# Side-chain swaps in a nanobody against ribosome-binding factor A

The starting design was a 126-residue nanobody (VHH), modelled against ribosome-binding factor A from Mycoplasmatota, mainly through its CDR3 loop.

Target: MSSYKKERLENQITYILNSTILTEIENPIVKLGQVTYVKLSPDFGVAKVFLDCLDRKQITKVVNAFKKTISVFKTALSKQLTIRKVPHLHFVVDMAIDNALAIDAILNEIKNENNS

Starting binder: QVQLQESGGGLVMTGGSLRLSCAVSGRTDSLNFVAWFRQAPGKEREFVSGMILFSGTTYSADSVKDRFTISRDKTKNTVYLQMNSLKPEDTAVYYCAASERYLGLFPGLPERYAYWGQGTQVTVSS

Predicted complex (target, then binder):
Amino acid sequence: MSSYKKERLENQITYILNSTILTEIENPIVKLGQVTYVKLSPDFGVAKVFLDCLDRKQITKVVNAFKKTISVFKTALSKQLTIRKVPHLHFVVDMAIDNALAIDAILNEIKNENNS
Amino acid sequence: QVQLQESGGGLVMTGGSLRLSCAVSGRTDSLNFVAWFRQAPGKEREFVSGMILFSGTTYSADSVKDRFTISRDKTKNTVYLQMNSLKPEDTAVYYCAASERYLGLFPGLPERYAYWGQGTQVTVSS
């Protein structure tokens, strides 16, 4: 399959999952989360779902709540996607944000060391 | 990479209208979310309006919700901010920002945006 079709499906899944958080989820911990992007495996059998939340101290709690709510997300995908099989969902932390924050902290520490 | 260039700023009277443009160039197919932020002197950068590029769904801050509209022309890779019923408190530098990530549930965090324009000044006189 071309990269265009894979990326379009990844975007479609991202949109559906975030809409599900807004409209179908009652769990207050899940409502703290956001799906930032999705990566499909080459065979489209697995969707790695990257999560963020407003307060990153709660990210582990949010990921666990998403895992416990997986059936609602799978049902939403099966109703709205035109593909034959809904991919298996694997919820993970979006760590790119944490890496950017860590780089900023290191740069600030270097400035402070130069002042001393 | 992605480059953003704002235009359309200027001086306008209270009650007037202005349309800002954000020309998006480079690897534009990787983007998922575009937003407008603004910053008045001595204040923090604040979210104005944003759009999910995949669906066209939009979000606006409460203070501008009924006056400002974000839109897009896909053929020109340009995002617009239509600003109506302008007030002196709308005076600020307006920035276009973009992310490869979906940000629709929490669009107001500037540190989540990887790409920024240089800004365009909007001044609303009484």
């Amino acid at each position: 399959m071309s990269s265009y079709k894979k990326e379009r499906l990844e975007n479609q899944i991202t949109y559906i999952l975030n809409s599900t958080i807004l409209t179908e989820i009652e769990n207050p911990i899940v409502k703290l989360g956001q799906v930032t992007y999705v990566k499909l495996s080459p065979d489209f059998g697995v969707a790695k779902v990257f999560l963020d939340c407003l307060d990153r101290k709660q990210i582990t709690k949010v990921v666990n709540a998403f895992k416990k709510t997986i059936s609602v997300f799978k049902t939403a995908l099966s109703k709205q996607l035109t593909i034959r099989k809904v991919p298996h969902l694997h919820f993970v932390v979006d760590m790119a944000i944490d890496n950017a924050l860590a780089i900023d902290a290191i740069l600030n520490e270097i400035k402070n060391e130069n002042n001393s | 990479q992605v480059q953003l260039q704002e235009s359309g700023g200027g001086l306008v009277m209270t009650g007037g209208s202005l349309r800002l443009s954000c020309a998006v160039s480079g690897r534009t197919d990787s983007l998922n979310f575009v937003a407008w932020f603004r910053q008045a002197p001595g204040k923090e950068r604040e979210f104005v309006s944003g759009m999910i590029l995949f669906s066209g769904t939009t979000y606006s801050a409460d203070s501008v919700k009924d006056r400002f509209t974000i839109s897009r022309d896909k053929t020109k890779n340009t995002v617009y901010l239509q600003m109506n019923s302008l007030k002196p408190e709308d005076t600020a530098v307006y920035y276009c920002a973009a992310s490869e990530r979906y940000l629709g549930l929490f669009p107001g965090l500037p540190e989540r945006y990887a790409y920024w324009g240089q800004g365009t000044q909007v001044t609303v006189s009484s």

Numbering runs sequentially along each chain and follows no antibody scheme. No experiments back what follows: the structures and binding outcomes are all computed predictions.

In CDR3, binder R101 formed a salt bridge with target D94, Y102 lay against the target strand around T36, and G104, L105 and F106 made backbone hydrogen bonds to target Q34. Binder L109 touched target L54, and R112 paired with target D52. CDR2 rested on the target helix carrying Y15, while binder D29 in CDR1 sat near the like-charged target E7.

Each variant was built on and compared with the best design so far, which I call the template.

## 1. F54→A and G104→R

With F54→A and G104→R, the binder was predicted to underperform the template badly. No reliable pose emerged. Binder F54 had covered target N11, Q12 and Y15, and G104 had hydrogen-bonded to target Q34. Losing the ring or crowding the strand could each have hurt, and this pair could not separate them.

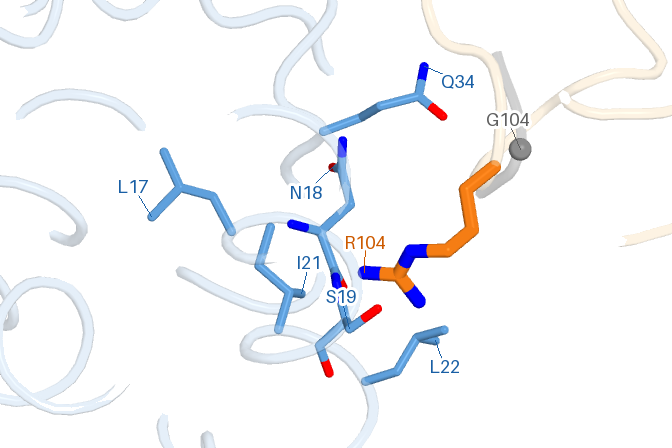
G104→R laid onto the template's pose near target N18, L22 and Q34, with the old side chain gray, the new one orange and target residues blue. Throughout, dashed lines are the polar contacts of just the one model drawn; some don't hold up in repeat predictions, and the text doesn't count them.

## 2. L103→V and L109→F

For L103→V with L109→F, predicted affinity came back flat. Binder position 103 only grazed target Q34 either way, and phenylalanine at 109 leaned on target L54 as leucine had. These hydrophobic replacements offered no new partners, and neither was kept.

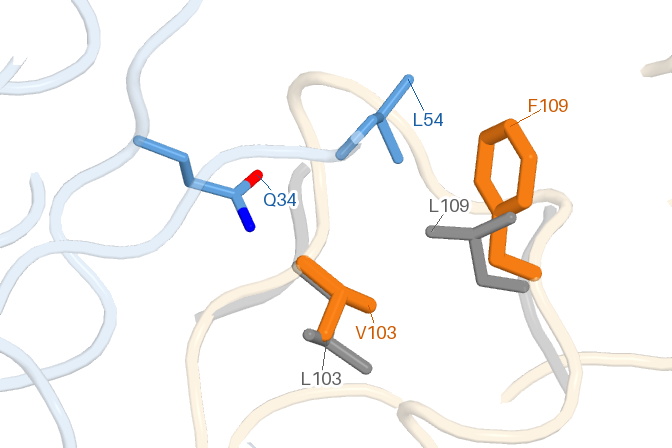
L103→V and L109→F with target Q34 and L54.

## 3. Y102→R

Honestly, Y102→R looked like a big step backward in the prediction. The tyrosine had packed against target T14, N18, Q34 and T36 while pairing backbone to backbone with T36. Arginine gave no dependable pose, suggesting that a flexible, charged chain was a poor substitute for the flat ring.

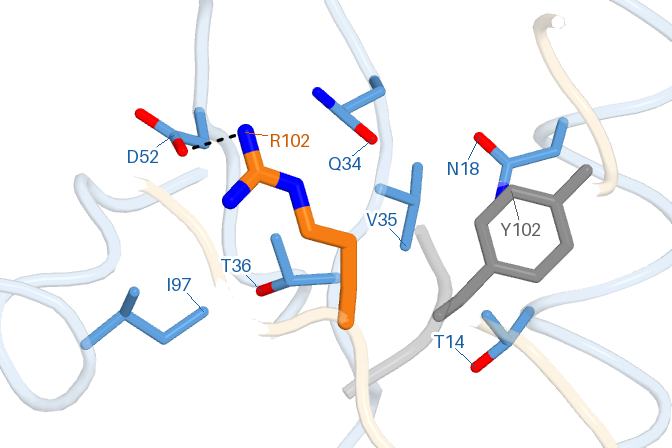
Y102→R among target T14, N18, Q34 and T36.

## 4. L103→Y, G104→Y and L109→Y

The binder carrying L103→Y, G104→Y and L109→Y was predicted to underperform the template. Binder Y103 reached target T36, and Y109 stayed on target L54. Y104 traded the backbone bond to target Q34 for bonds to the backbone of N18 and S19, plus packing on N18 and L22. Meanwhile, binder Y102 lost touch with target N18 and Q34, so the added bulk may have disturbed more useful contacts than it created.

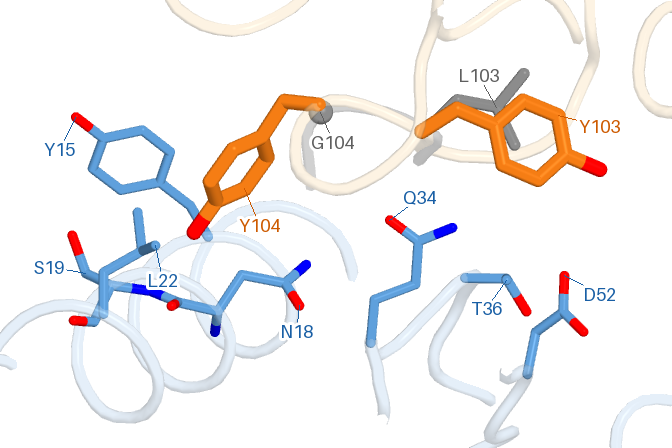
L103→Y and G104→Y near target N18, S19, L22, Q34 and T36.

## 5. Y102→I

With Y102→I, predicted affinity dropped sharply. The model found no trustworthy pose to replace the ring's fit between target T14, N18 and the Q34–T36 strand. Isoleucine is hydrophobic but short and branched, so shape probably mattered here as well.

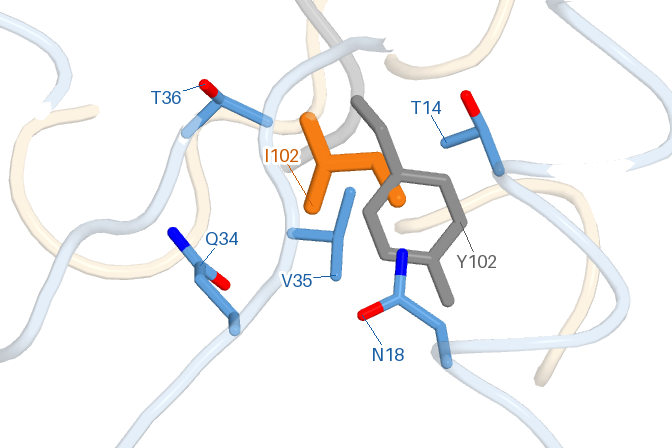
Y102→I beside target T14, N18 and Q34–T36.

## 6. R112→H

R112→H looked like a step backward in modelled binding. Arginine had made a salt bridge to target D52, bonded to the C53 backbone and packed on I97, though it sat near the positive R56. Histidine kept only the I97 contact, and binder G104 lost its bond to target Q34. It apparently gave up polar contacts without compensation.

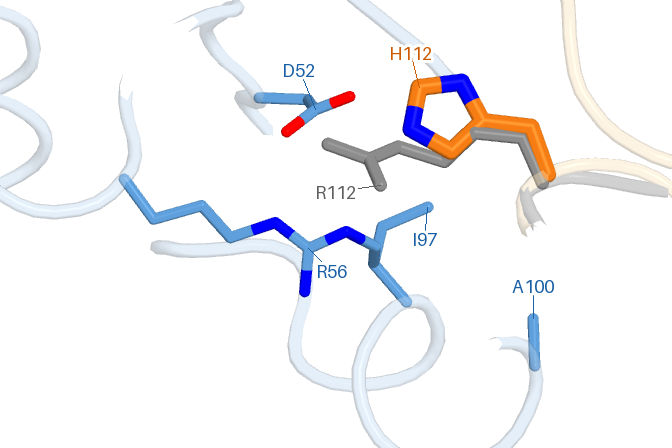
R112→H near target D52, R56 and I97, with the old binder laid onto the new pose.

## 7. Y102→S and R112→W

With Y102→S and R112→W, the binder was expected to fall far short of the template. No convincing pose remained. Serine removed the ring beside target T36, and tryptophan removed the charge that paired with target D52. The earlier swaps made binder position 102 a suspect, but either could have contributed.

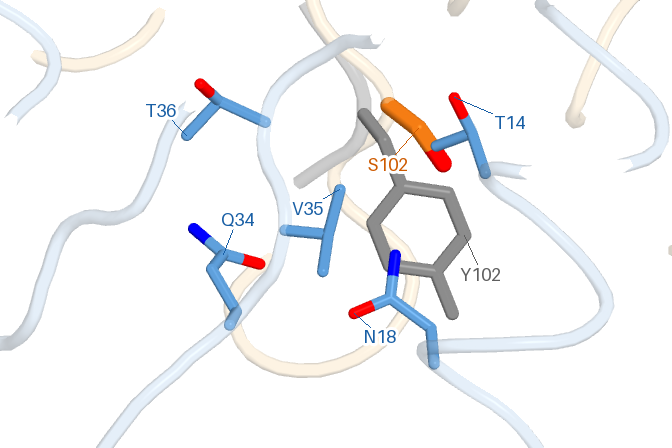
Y102→S with target T14, N18, Q34 and T36.

## 8. L105→Y

For L105→Y, predicted affinity went down. Leucine had nestled against target N18, I21, L22 and Q34. Tyrosine kept the packing and backbone bond with Q34 but lost the rest, so the longer, rigid ring probably fitted that partly hydrophobic patch poorly.

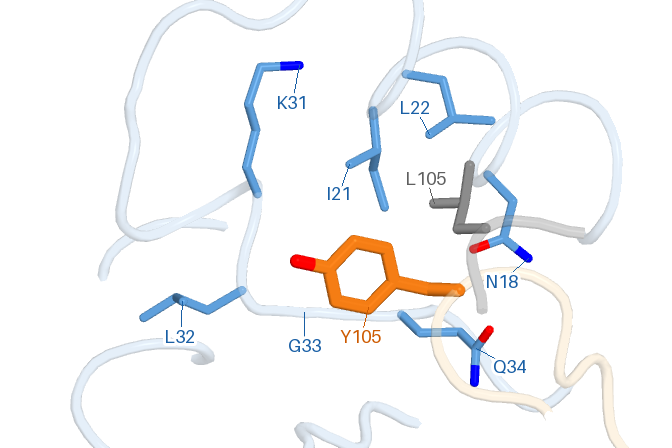
L105→Y near target N18, I21, L22 and Q34.

## 9. R112→V

R112→V looked like an improvement in the prediction, and it became the template. Valine gave up the bonds to target D52 and C53, escaped the like charge of R56, and only brushed target A96, I97 and A100. The pose shifted: binder L105 gained packing on target D52 and C53, binder L31 gained a backbone bond to target N11, and binder F106 stopped packing on target Q34.

Charge relief alone seems insufficient, since histidine had also removed the arginine. More likely, the small side chain let the binder settle differently.

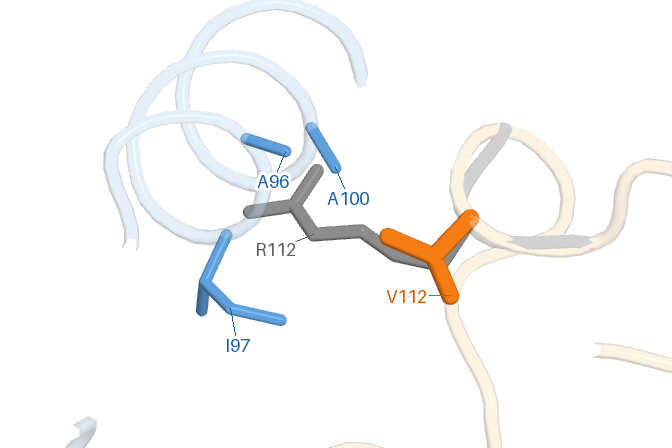
R112→V beside target A96, I97 and A100, with the old binder laid onto the new pose.

## 10. G104→R, L109→D and E111→S

Combining G104→R, L109→D and E111→S gave a binder predicted to trail the template by a wide margin. Its placement was unreliable. In the shifted template, binder L109 had packed on target A100, L101 and D104, E111 on target A100 and I103, and G104 had bonded to target Q34. Aspartate would suit that mostly hydrophobic helix face poorly, especially near D104, but no swap was isolated.

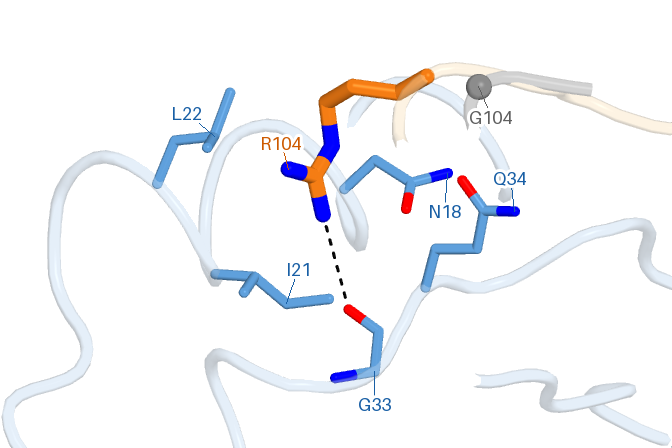
G104→R near target N18, I21, L22 and Q34.

## 11. D29→S and R101→L

For D29→S with R101→L, predicted affinity fell steeply. Binder D29 had by now formed a salt bridge with target R8 and a backbone bond to N11, while R101 paired with target D94 and lay over T36 and Y37. Both charge pairs were removed together, which may explain why no stable placement was found.

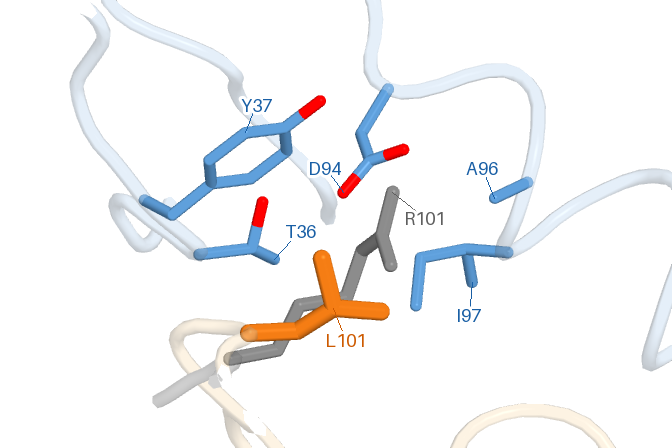
R101→L laid onto the template's pose near target T36, Y37 and D94.

## 12. Y102→F

Honestly, Y102→F looked like a wash in the model. Phenylalanine preserved the packing on target T14, N18, Q34 and T36, along with the backbone pairing. The ring therefore seemed to matter and the hydroxyl did not. The template kept tyrosine.

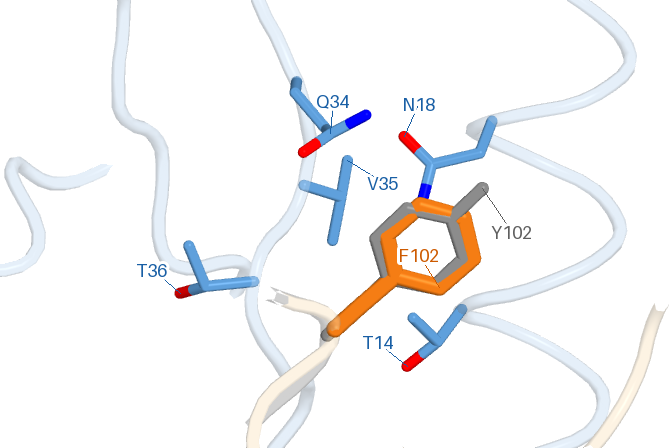
Y102→F among target T14, N18, Q34 and T36.

## 13. F54→K

With F54→K, the binder was predicted to perform like the template. Lysine still lay against target Y15, presumably through its hydrocarbon stretch, and binder F106 picked up target R56. A ring was apparently optional at binder position 54 in this pose. The swap was not kept.

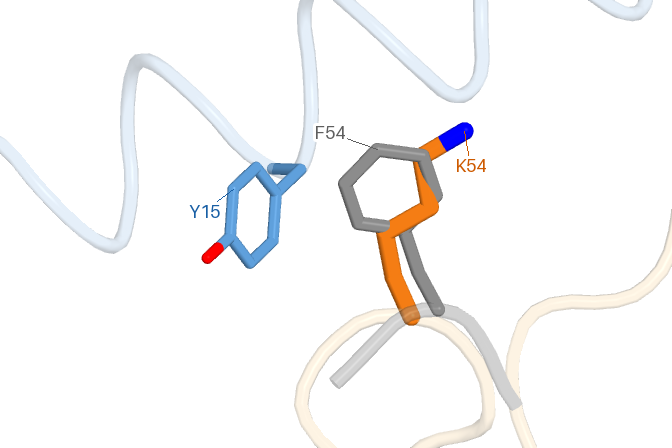
F54→K beside target Y15.

## 14. D29→Y and Y102→G

For D29→Y with Y102→G, computed affinity was far lower. No credible pose came out. Tyrosine could not replace the salt bridge to target R8, and glycine left no side chain to fill the space by target T14 and T36. That fitted the pattern at binder position 102, though the other swap may have added to the loss.

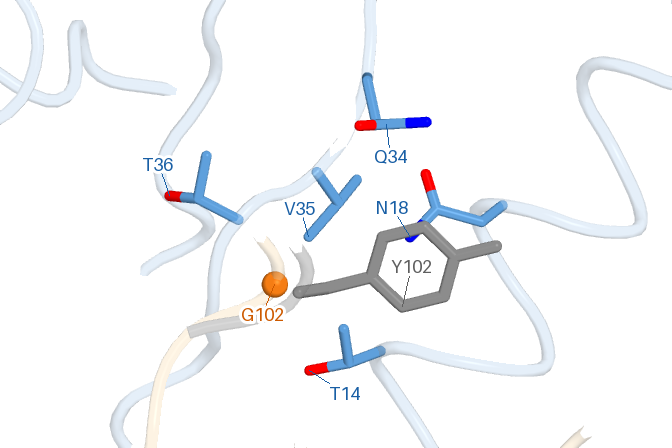
Y102→G laid onto the template's pose beside target T14, N18, Q34 and T36.

## 15. D29→E, F54→W and E100→K

Together, D29→E, F54→W and E100→K looked like a predicted improvement, and all three entered the template. Binder E29 kept the bonds to target R8 and N11 and also reached Y4, plausibly through its extra length. W54 stayed on target Y15. K100 packed on target Y37, where glutamate had only skimmed N11, T36 and Y37. The credit belonged to the set.

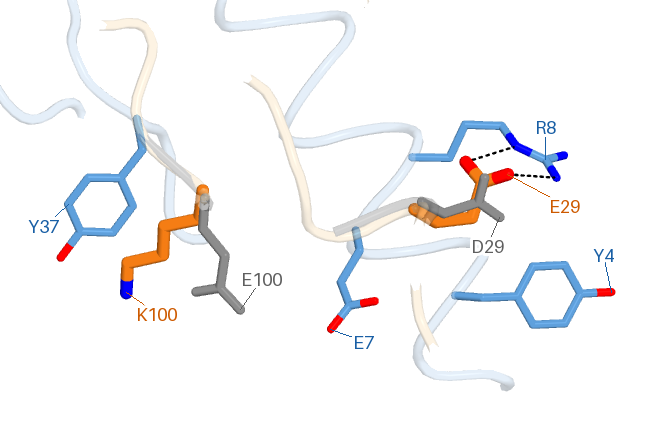
D29→E and E100→K with target Y4, E7, R8 and Y37.

## 16. G108→R

The G108→R binder was predicted to match the template. Neither residue made a consistent contact with the target, so the added charge seemingly had no partner. Glycine stayed.

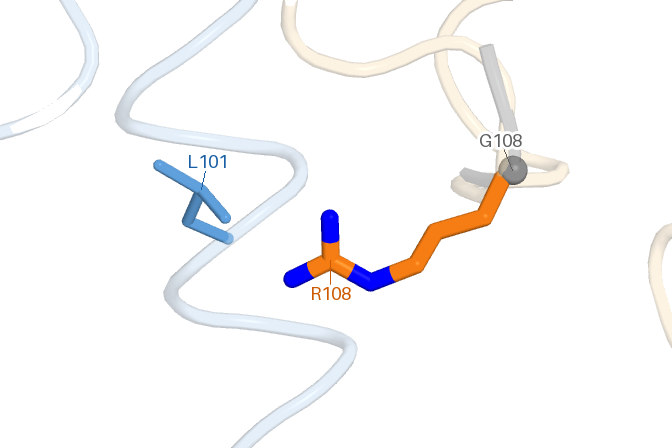
G108→R with target L101.

## 17. S55→D and G104→A

For S55→D with G104→A, predicted affinity went up, and both swaps joined the template. Binder D55 packed on target Y15 as serine had. A104 retained the backbone bond to target Q34, while binder L105 lost its own. The contacts did not explain the gain. Alanine may have stiffened the loop, but its effect was never isolated.

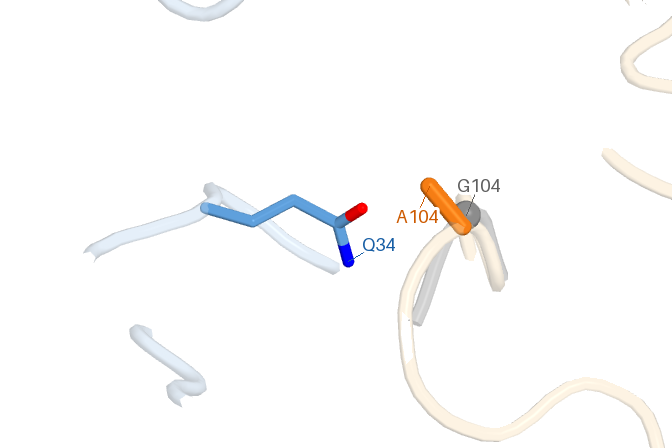
G104→A beside target Q34.

## 18. V112→F

V112→F looked like a major step backward in modelled binding. Phenylalanine pressed on target A96 and I97, which valine had merely brushed. Elsewhere, binder K100 lost target Y37, F106 lost target R56, and L109 lost target A100. The ring probably acted as a wedge, gaining local packing at the expense of the wider fit.

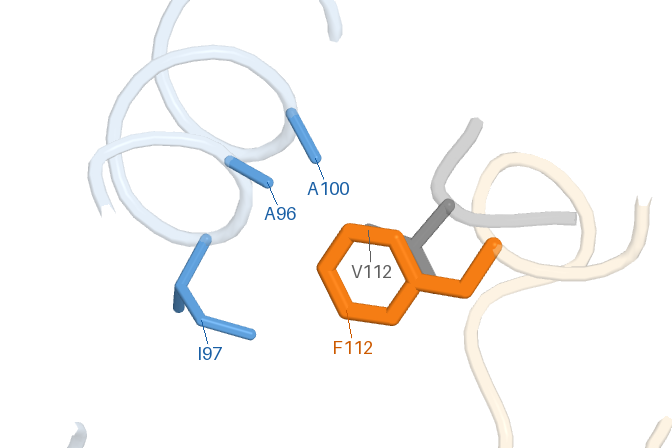
V112→F near target A96, I97 and A100.

## The best design and what this target wants

Variant 17 was the best overall, predicted to bind far better than the start and with a confidently modelled interface. It carried D29→E, F54→W, S55→D, E100→K, G104→A and R112→V.

Final binder: QVQLQESGGGLVMTGGSLRLSCAVSGRTESLNFVAWFRQAPGKEREFVSGMILWDGTTYSADSVKDRFTISRDKTKNTVYLQMNSLKPEDTAVYYCAASKRYLALFPGLPEVYAYWGQGTQVTVSS

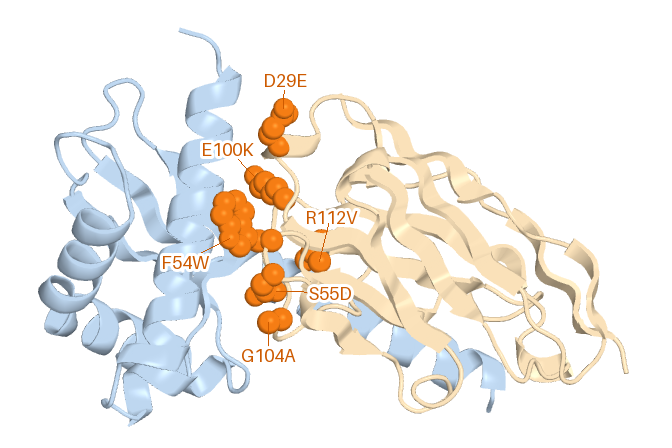
The whole final complex, with the target pale blue, the binder pale orange and the side chains that differ from the start as orange spheres.

The predictions favor a CDR3 laid along the target's Q34–Y37 strand. The clearest requirement is an aromatic ring at binder position 102, either tyrosine or phenylalanine, with its backbone paired to target T36. Nearby, the best design has binder R101 paired with target D94, K100 on target Y37, and a small residue at 104 bonded to target Q34.

They also favor hydrophobic cover further along the loop. Binder L105 ended up on target Q34 and D52–L54, F106 reached target L54, I97 and L101, and L109 lay on the helix at target A100 and L101. At binder position 112, a small valine was preferred even to a salt-bridging arginine.

Outside CDR3, the favored arrangement has an acidic residue at binder position 29, near target Y4 and R8, with binder R27 pairing with target E7. Binder positions 54 and 55 cover target Y15, and 54 accepted quite different long side chains.

The predictions argue against removing the ring at binder position 102, putting tyrosine at 105, or putting a ring at 112. Bulk at 104, aspartate at 109, and loss of the charges at 29 and 101 also look risky, though those were only tried alongside other swaps.